A helical minibinder on a short-chain dehydrogenase

A tyrosine on a helix of the target, followed directly by a phenylalanine in a loop, marks a largely hydrophobic site bordered by arginines. The target is an NAD(P)-dependent dehydrogenase of the short-chain alcohol dehydrogenase family, from Micromonosporaceae.

Target sequence: MRTVVIAGGTRGIGRALADRLTGWNVVALGSADADLSSMKDTRALIGRLPERIDALVLSAGRFSSRRIVTGEGLERTWAIGVVAKYLLADGLRPALERAPRPVILNLCGVGGIRAGRIHWDDPQLTGGYSLLTMTMQGARANDLLGAGFAQRYPGSPVRYVLYNPLFVNSGMHRYFDQPLRSVIGVSAALFGTSPAKAATPLAEVLEEPPSAPLTALRRGRPVPLPDPADAARFYDLMQATQK

Starting binder: MSEEERRRRIRKAKRILAVLFKELVRQLRYVRENEGDEEKARRLMVQKRIVYFMLRDLSVMDGTDSDELEEFL

Predicted starting complex, target first:
């Protein structure tokens, strides 16, 4: 029986994927299992996970309109959405390499955009926090996590997949009052994909991982790999951050 | 629904969401400058983010992805 670890597997598309994978031993992780904004807790979690896993799904994220700093000095959005994904992928690499067809599936906003640049002098935005700026930086950072992993471990059998499901109807209309709630709800119903439907191509990736070391997908379709410039630099930044 | 009709409806939805996005930016600025209601400001920031990424995803889906929305960030 294959084992999958789903970080962020208790809500949203991660939960929908967990529910879809009925033939797997599913380890669906949420905030009750570990505080992923804590590097110490994330490392402890890794030590408690199975010694062999066939797949790692990175779907955890939390956003905040306020800049919240953890006890380890990390901005919380960055800690959960970037640093924890680095720690899990890098720390679980040995467990993944014991499986016959190991895969990392990183749910992210595949493809760089100008607003998603890495703020090398201030990646945690101490000089000016914006939820959108941090989210956009996180999208670029996740591209570099995939490219950095592939560059750092070129002999690894692990297949790293950057995956953007695009518009998923996550119930976002609940954050609005009428009449806007209806506008948002109708738009999401007409043009968004349900979490259950979005989970189908994710499950397909886990069943038949692409053979390349690094693959980029949007709604299951191949897209050009993100620009790998700075991938090694970014991976070094992650290693320095965790020290 | 035909692909052409679906794309036409996406463009209409994007126009509506773009008006909403700009209004959320305006309301957030007003609340911060005049009311000091931090809970309302936080809610507006979340709403702004939601609408921004809806617009972003719809633009990728219809092939018009661009940096144009960045000027409103």
């Amino acid at each position: 029986m294959r084992t999958v670890v789903i970080a962020g597997g208790t809500r949203g598309i991660g939960r929908a994927l967990a529910d879809r994978l009925t033939g797997w031993n599913v380890v669906a992780l949420g905030s009750a299992d570990a505080d992923l904004s804590s590097m110490k807790d994330t490392r402890a979690l890794i030590g408690r996970l199975p010694e062999r896993i066939d797949a790692l799904v990175l779907s955890a994220g939390r956003f905040s309109s306020r800049r919240i700093v953890t006890g380890e000095g990390l901005e919380r959005t960055w800690a959960i959405g970037v640093v924890a994904k680095y720690l899990l992928a890098d720390g679980l690499r040995p467990a993944l390499e014991r499986a016959p067809r190991p895969v990392i599936l990183n749910l992210c906003g595949v493809g760089g955009i100008r607003a998603g640049r890495i703020h090398w002098d201030d990646p945690q935005l101490t000089g000016g926090y914006s939820l959108l700026t941090m989210t956009m930086q996180g999208a670029r950072a996740n591209d570099l996590l995939g490219a950095g992993f592939a560059q750092r471990y070129p002999g690894s059998p692990v297949r790293y997949v950057l995956y953007n499901p695009l518009f998923v109807n996550s119930g976002m209309h609940r954050y609005f009052d009428q009449p806007l709630r209806s506008v948002i709800g109708v738009s999401a119903a007409l043009f968004g994909t349900s979490p259950a439907k979005a989970a189908t191509p994710l499950a397909e990736v886990l069943e038949e991982p692409p053979s390349a070391p690094l693959t980029a997908l949007r709604r299951g379709r191949p897209v050009p790999l993100p620009d790998p410039a700075d991938a090694a630099r970014f991976y070094d930044l992650m290693q320095a951050t965790q020290k | 629904m035909s692909e052409e009709e679906r794309r036409r409806r996406i463009r209409k939805a994007k126009r509506i969401l773009a008006v909403l996005f700009k209004e959320l930016v305006r309301q957030l600025r007003y609340v911060r400058e005049n009311e000091g209601d931090e809970e309302k400001a936080r809610r507006l920031m979340v709403q702004k983010r939601i609408v921004y990424f809806m617009l972003r995803d719809l633009s990728v889906m219809d092939g018009t992805d661009s940096d144009e929305l960045e000027e409103f960030l």

Structures and binding changes alike are computed, not measured. The binder has 73 residues and three helices, the second making most of the contacts. All mutations are in the binder, and residues numbered above 73 are the target's. Each step modifies the current lead, initially the starting design.

The binder with Arg9Ala/Met45Glu is predicted to outbind the current lead. Alanine in the first helix keeps the arginine's contact with Phe191. In the second, glutamate rests against the target's Ser65 as methionine did, and the backbone of binder Arg42 gains a hydrogen bond to that serine. Each side chain may better match its partner's polarity. Both mutations carry forward.

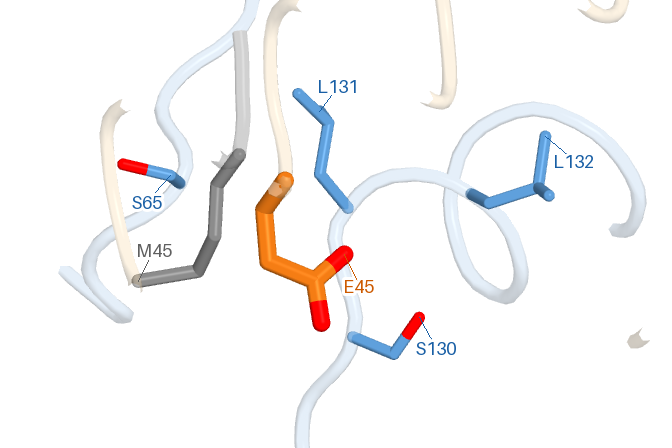
Met45Glu near the target's Ser65, Ser130, Leu131 and Leu132, with the old side chain gray, the new one orange and target residues blue. In every panel, a dashed line is a polar contact in that particular model; the discussion ignores those that don't recur across predictions.

With Leu17Trp/Glu45Met/Glu70Lys in place, predicted binding falls. Where the first helix's leucine only grazed Ile184, tryptophan meets Val183, Ile184 and Ser187, hydrogen bonding to the serine. Methionine still touches the target's Ser65. In the third helix, however, lysine loses the contact with Ala115 and brings positive charge near Arg114, which may offset any gain. The lead stands.

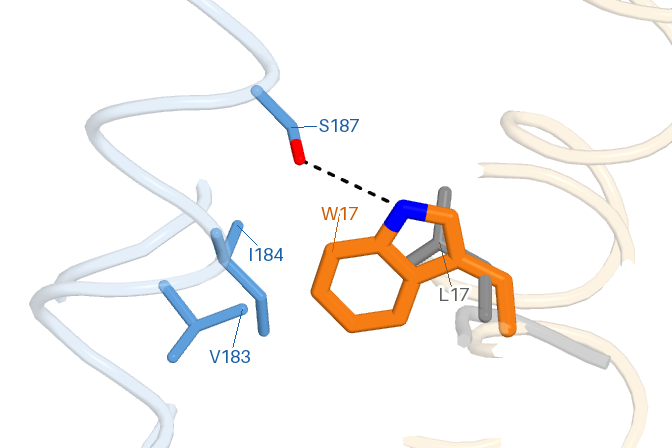
Leu17Trp with the target's Val183, Ile184 and Ser187.

It would seem that Arg42Ala/Arg49His/Tyr52Phe, all in the second helix, leaves modelled affinity higher. Alanine withdraws from the target's Ser65 and Arg66, removing a like charge beside the latter. Histidine lies against Leu131 and Thr135, giving up arginine's hydrogen bond to the threonine and its contact with the target's Phe63. Phenylalanine keeps Leu132 and trades Met136 for Ile113. Less repulsion and a less polar ring are plausible benefits, and the variant becomes the lead.

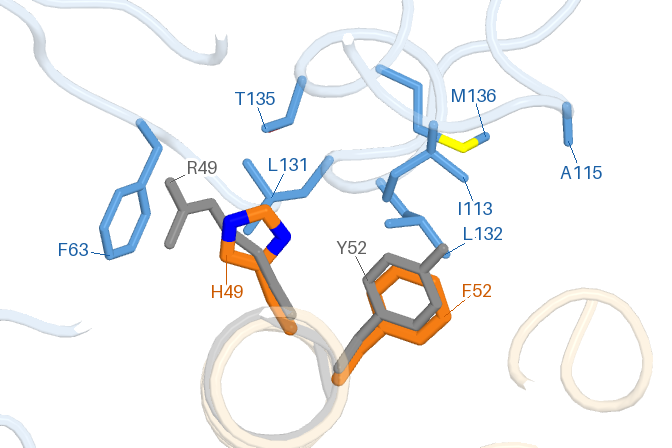
Arg49His/Tyr52Phe among the target's Phe63, Ile113, Leu131, Leu132, Thr135 and Met136.

Set against the current lead, the Phe52Met/Phe53Tyr variant is predicted to bind more weakly. Both phenylalanines had touched Leu132. Methionine retains it but loses Ile113, while tyrosine holds only Thr135. Thinner coverage of this nonpolar patch may be the cost, and neither mutation is kept.

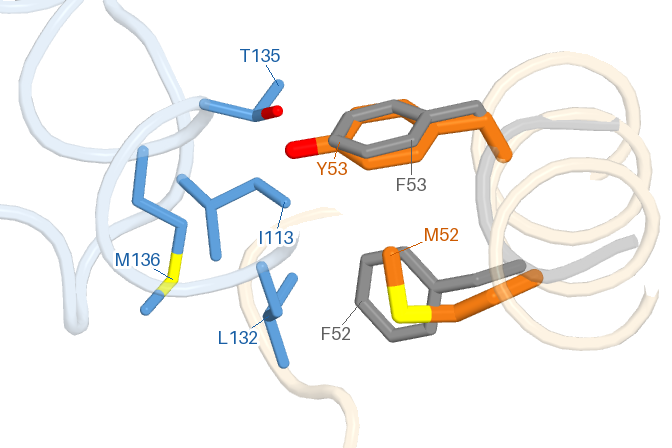
Phe52Met/Phe53Tyr with the target's Ile113, Leu132, Thr135 and Met136.

With Glu45Phe/Glu70Asp, computed affinity will probably decrease. The ring extends from the target's Ser65 to its Ser64 and Leu131, but a partly polar surface may offer it little. The shorter aspartate touches Ala115 without glutamate's hydrogen bond to that backbone or its contact with Arg114. The lead is unchanged.

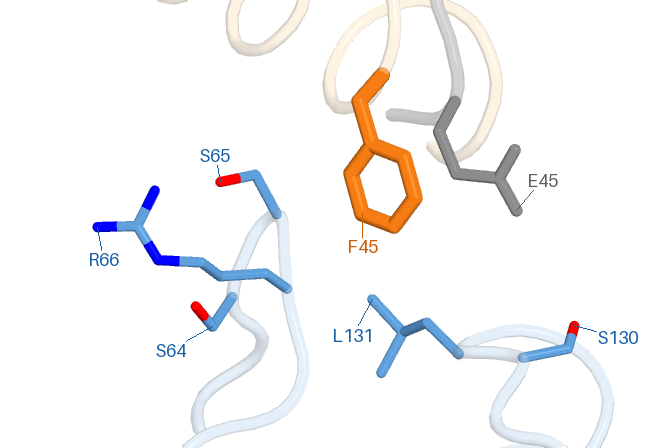
Glu45Phe beside the target's Ser64, Ser65, Arg66, Ser130 and Leu131.

With Met54Ala/Glu70Met in place, the binder is predicted to underperform the current lead. Met54 in the second helix spanned Phe167 and Ile184, whereas alanine reaches only Phe167. Methionine at 70 touches Ala115 but loses the backbone hydrogen bond and Arg114. Either loss could matter, and both mutations are dropped.

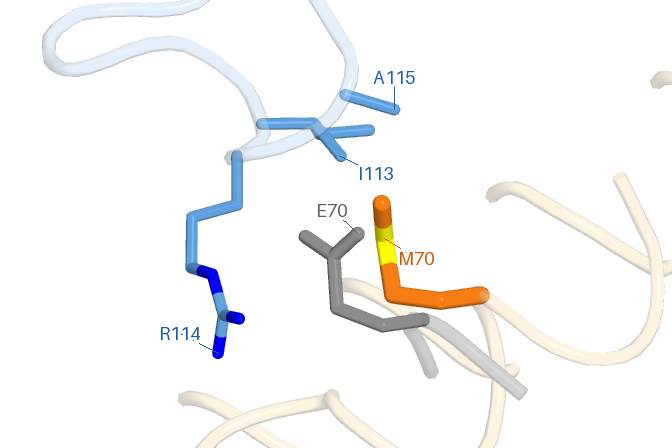
Glu70Met beside the target's Ile113, Arg114 and Ala115.

The binder with His49Phe/Phe53His is expected to match the current lead. Phenylalanine at 49 adds the target's Phe63 to Leu131 and Thr135, while histidine at 53 only brushes Leu132 and Thr135, where the old ring sat firmly. Gain and loss may cancel, and the lead stays.

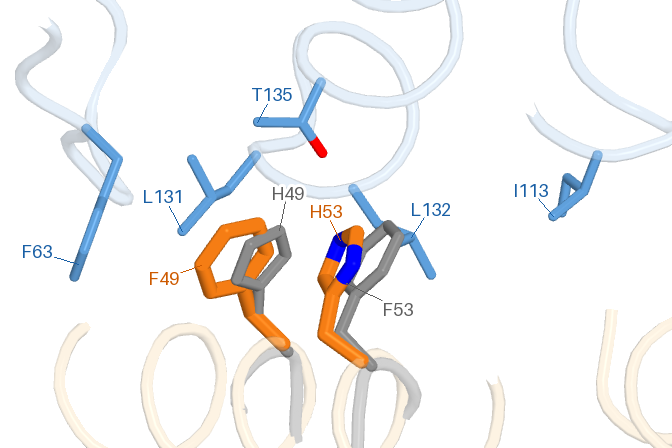
His49Phe/Phe53His with the target's Phe63, Ile113, Leu131, Leu132 and Thr135.

With Glu45Asp/Val60Gln in place, predicted binding rises. Aspartate hydrogen bonds to the target's Ser65, which glutamate merely touched. Farther along the second helix, glutamine keeps valine's contact with Leu166 and adds hydrogen bonds to Arg218 and the backbone of Gly112, the latter formerly a partner of binder Arg56. An amide can both donate and accept, which seems to suit this corner. The pair joins the lead.

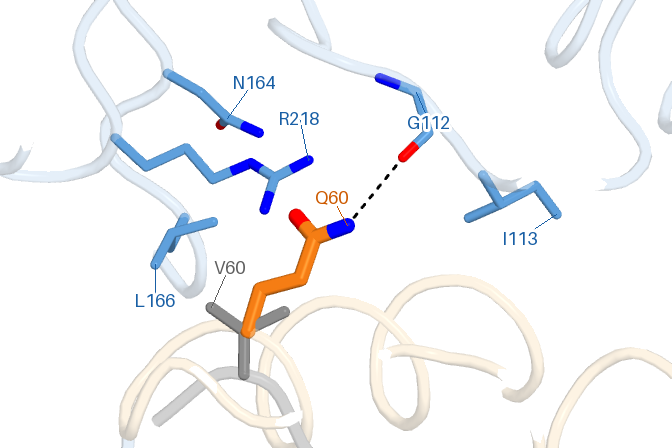
Val60Gln among the target's Gly112, Ile113, Asn164, Leu166 and Arg218.

It would seem that Ala42Leu/Phe52Ile/Leu73Thr leaves modelled affinity lower. Leucine at 42 regains the target's Ser65 and Arg66, and threonine at the binder's end keeps Met136 but exchanges Leu132 for Ala115. Isoleucine at 52 makes no lasting contact where the ring bridged Ile113 and Leu132, a plausible cost. Binder Gln60 also loses its bond to Gly112. The lead is retained.

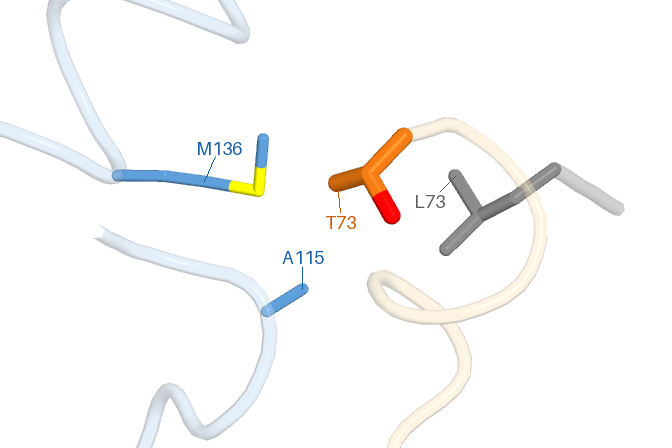
Leu73Thr with the target's Ala115 and Met136, the old binder laid onto the new pose.

Compared with the current lead, the Gln47Val/Asp65His variant is predicted to bind far more weakly. Valine in the second helix still touches Phe176 but cannot make glutamine's hydrogen bond to the Tyr175 backbone, and binder Val46 and Ile50 also lose that tyrosine. Binder loop position 65 has no steady contact before or after, so suspicion falls on the lost glutamine. The variant is set aside.

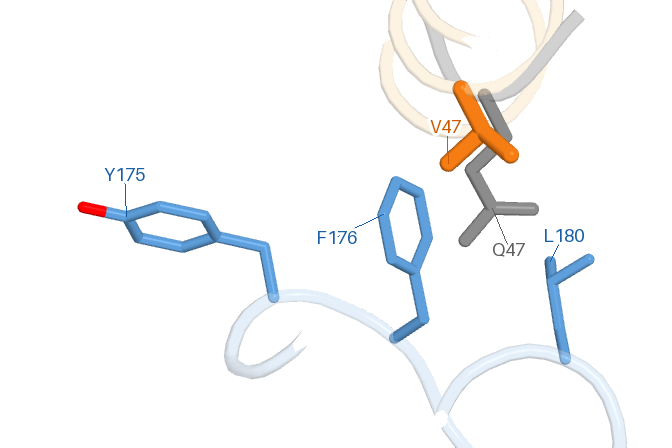
Gln47Val beside the target's Tyr175, Phe176 and Leu180.

With Gln60Asp/Gly63Tyr, computed affinity will probably decrease. Aspartate forms salt bridges with Arg218 and Arg221 but loses the bond to Gly112. Tyrosine reaches Arg221 from a binder loop position that had no steady contact. The new charge pairs may not repay the lost backbone bond, or the loop may need glycine's flexibility. Neither mutation advances.

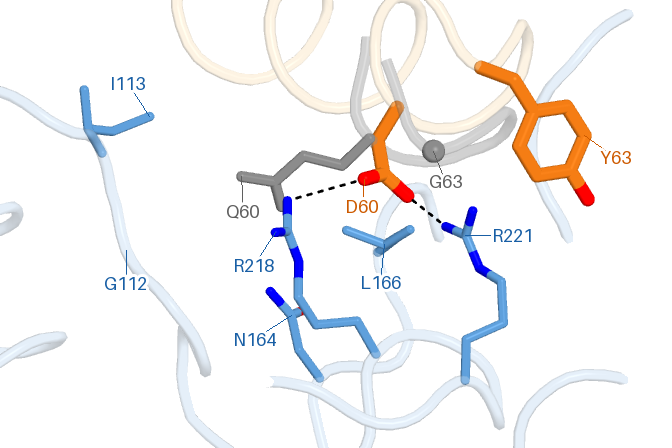
Gln60Asp/Gly63Tyr with the target's Gly112, Ile113, Leu166, Arg218 and Arg221.

With Arg6Trp/Arg56Thr in place, the binder is predicted to match the current lead. Tryptophan in the first helix rests on Phe191, which arginine scarcely reached, while threonine in the second largely relinquishes Ile113. Binder Gln60 loses its hydrogen bond to Arg218. These changes may be minor or may balance, and the lead stays.

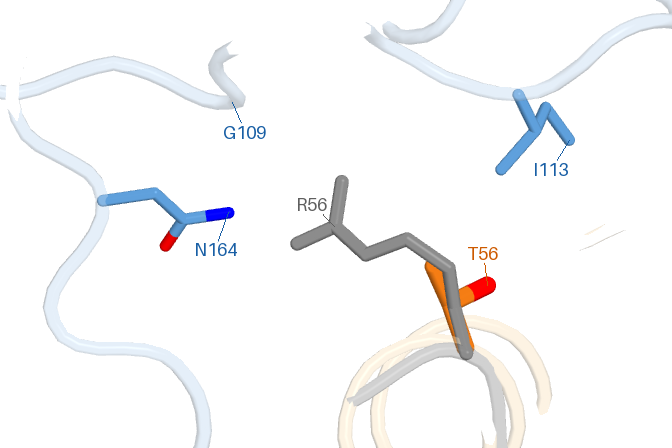
Arg56Thr near the target's Gly109, Ile113 and Asn164.

The binder with Met54Ala/Gln60Ala is expected to underperform the current lead. Position 54 again loses Ile184, and position 60 keeps only Leu166, without either hydrogen bond. Binder Arg56 recovers the Gly112 backbone, apparently too little compensation for two shortened side chains. Both mutations are discarded.

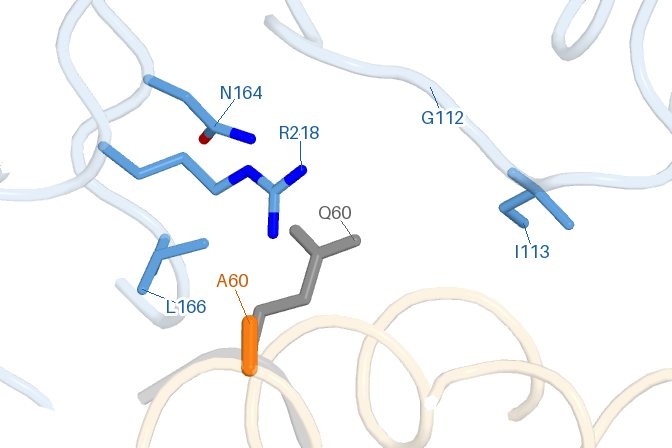
Gln60Ala among the target's Gly112, Ile113, Asn164, Leu166 and Arg218.

With Ser66Asp/Glu70Asp in place, predicted binding stays level. Binder loop residue 66 touches Ile113 either way. Aspartate at 70 gives up the Ala115 backbone bond but forms a salt bridge with Arg114, perhaps a fair exchange. Binder Gln60 again loses its bond to Arg218, suggesting that bond is dispensable. The lead is unchanged.

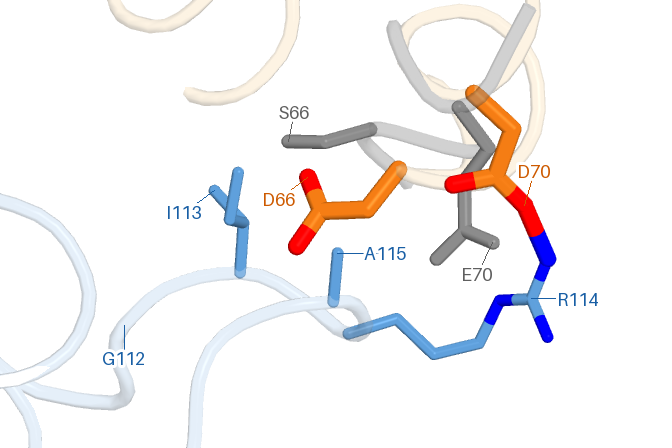
Ser66Asp/Glu70Asp beside the target's Gly112, Ile113, Arg114 and Ala115.

It would seem that Gln47Phe/Asp57Glu leaves modelled affinity far lower. The variant cannot be placed reliably, so its contacts offer no explanation. Phenylalanine cannot reproduce glutamine's bond to Tyr175, and glutamate may crowd Leu166 and Phe167, where the second helix's aspartate fitted. The lead stands.

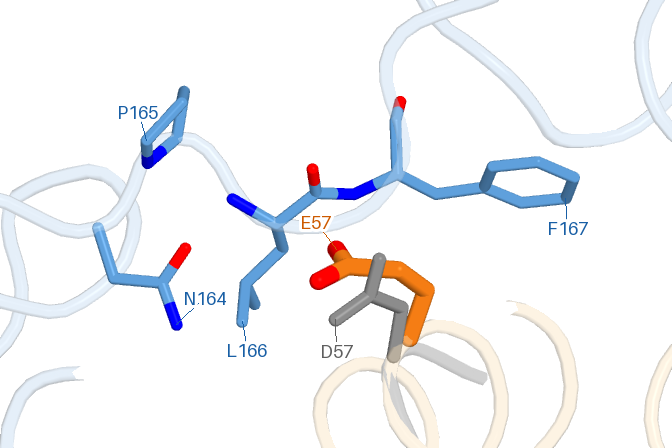
Asp57Glu with the target's Asn164, Pro165, Leu166 and Phe167, the variant laid onto the earlier design's pose.

Against the current lead, the Asp45Glu/Phe53Leu/Gln60Val variant is predicted to bind more weakly. Glutamate loses the hydrogen bond to the target's Ser65, valine touches Leu166 and Arg218 without glutamine's bonds, and leucine leaves Leu132 and hardly reaches Thr135. Any of these losses could contribute, and the variant is dropped.

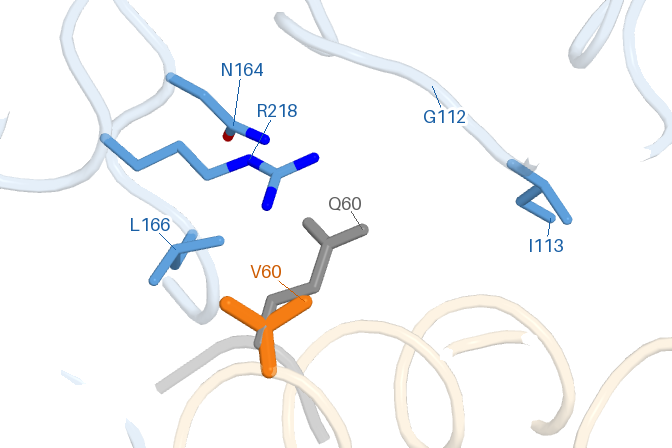
Gln60Val among the target's Gly112, Ile113, Asn164, Leu166 and Arg218.

The best design overall carries Arg9Ala/Arg42Ala/Met45Asp/Arg49His/Tyr52Phe/Val60Gln. Its interface is modelled with confidence, and it is predicted to bind far better than the start.

Final binder: MSEEERRRAIRKAKRILAVLFKELVRQLRYVRENEGDEEKAARLDVQKHIVFFMLRDLSQMDGTDSDELEEFL

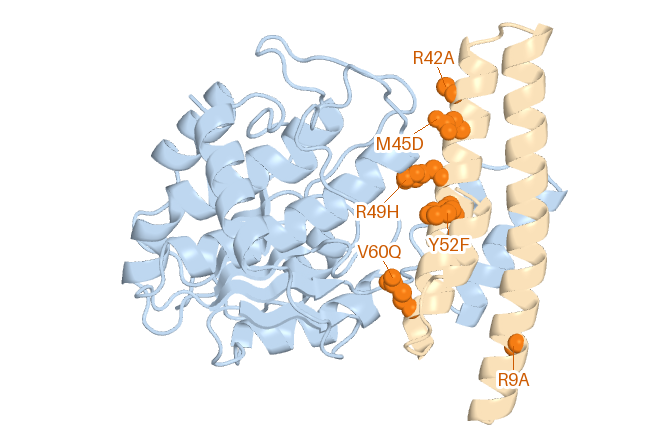
The final complex, with the target pale blue, the binder pale orange and side chains differing from the start as orange spheres.

Since no mutation was tested alone, the preferences are inferences. The predictions favor a hydrophobic face on the binder's second helix: phenylalanines at 52 and 53 over Leu132, and a long side chain at 54 reaching Phe167 and Ile184. Binder Val46, Ile50, Val51 and Leu58, never varied, cover Tyr175, Phe176 and Phe191, with the first helix also resting on Phe191.

Around this face they favor polar side chains of the appropriate reach: glutamine at 47 for the Tyr175 backbone, glutamine at 60 for the Gly112 backbone, aspartate at 45 for the target's Ser65, and an acid at 70 near Arg114. Alanine at 9 and 42 and histidine at 49 accompany gains. The predictions disfavor positive charge beside the target's Arg66 or Arg114, aliphatic replacements at 52, alanine at 54 and possibly a longer acid at 57. Above all they caution against replacing Gln47, a change common to both of the largest predicted losses.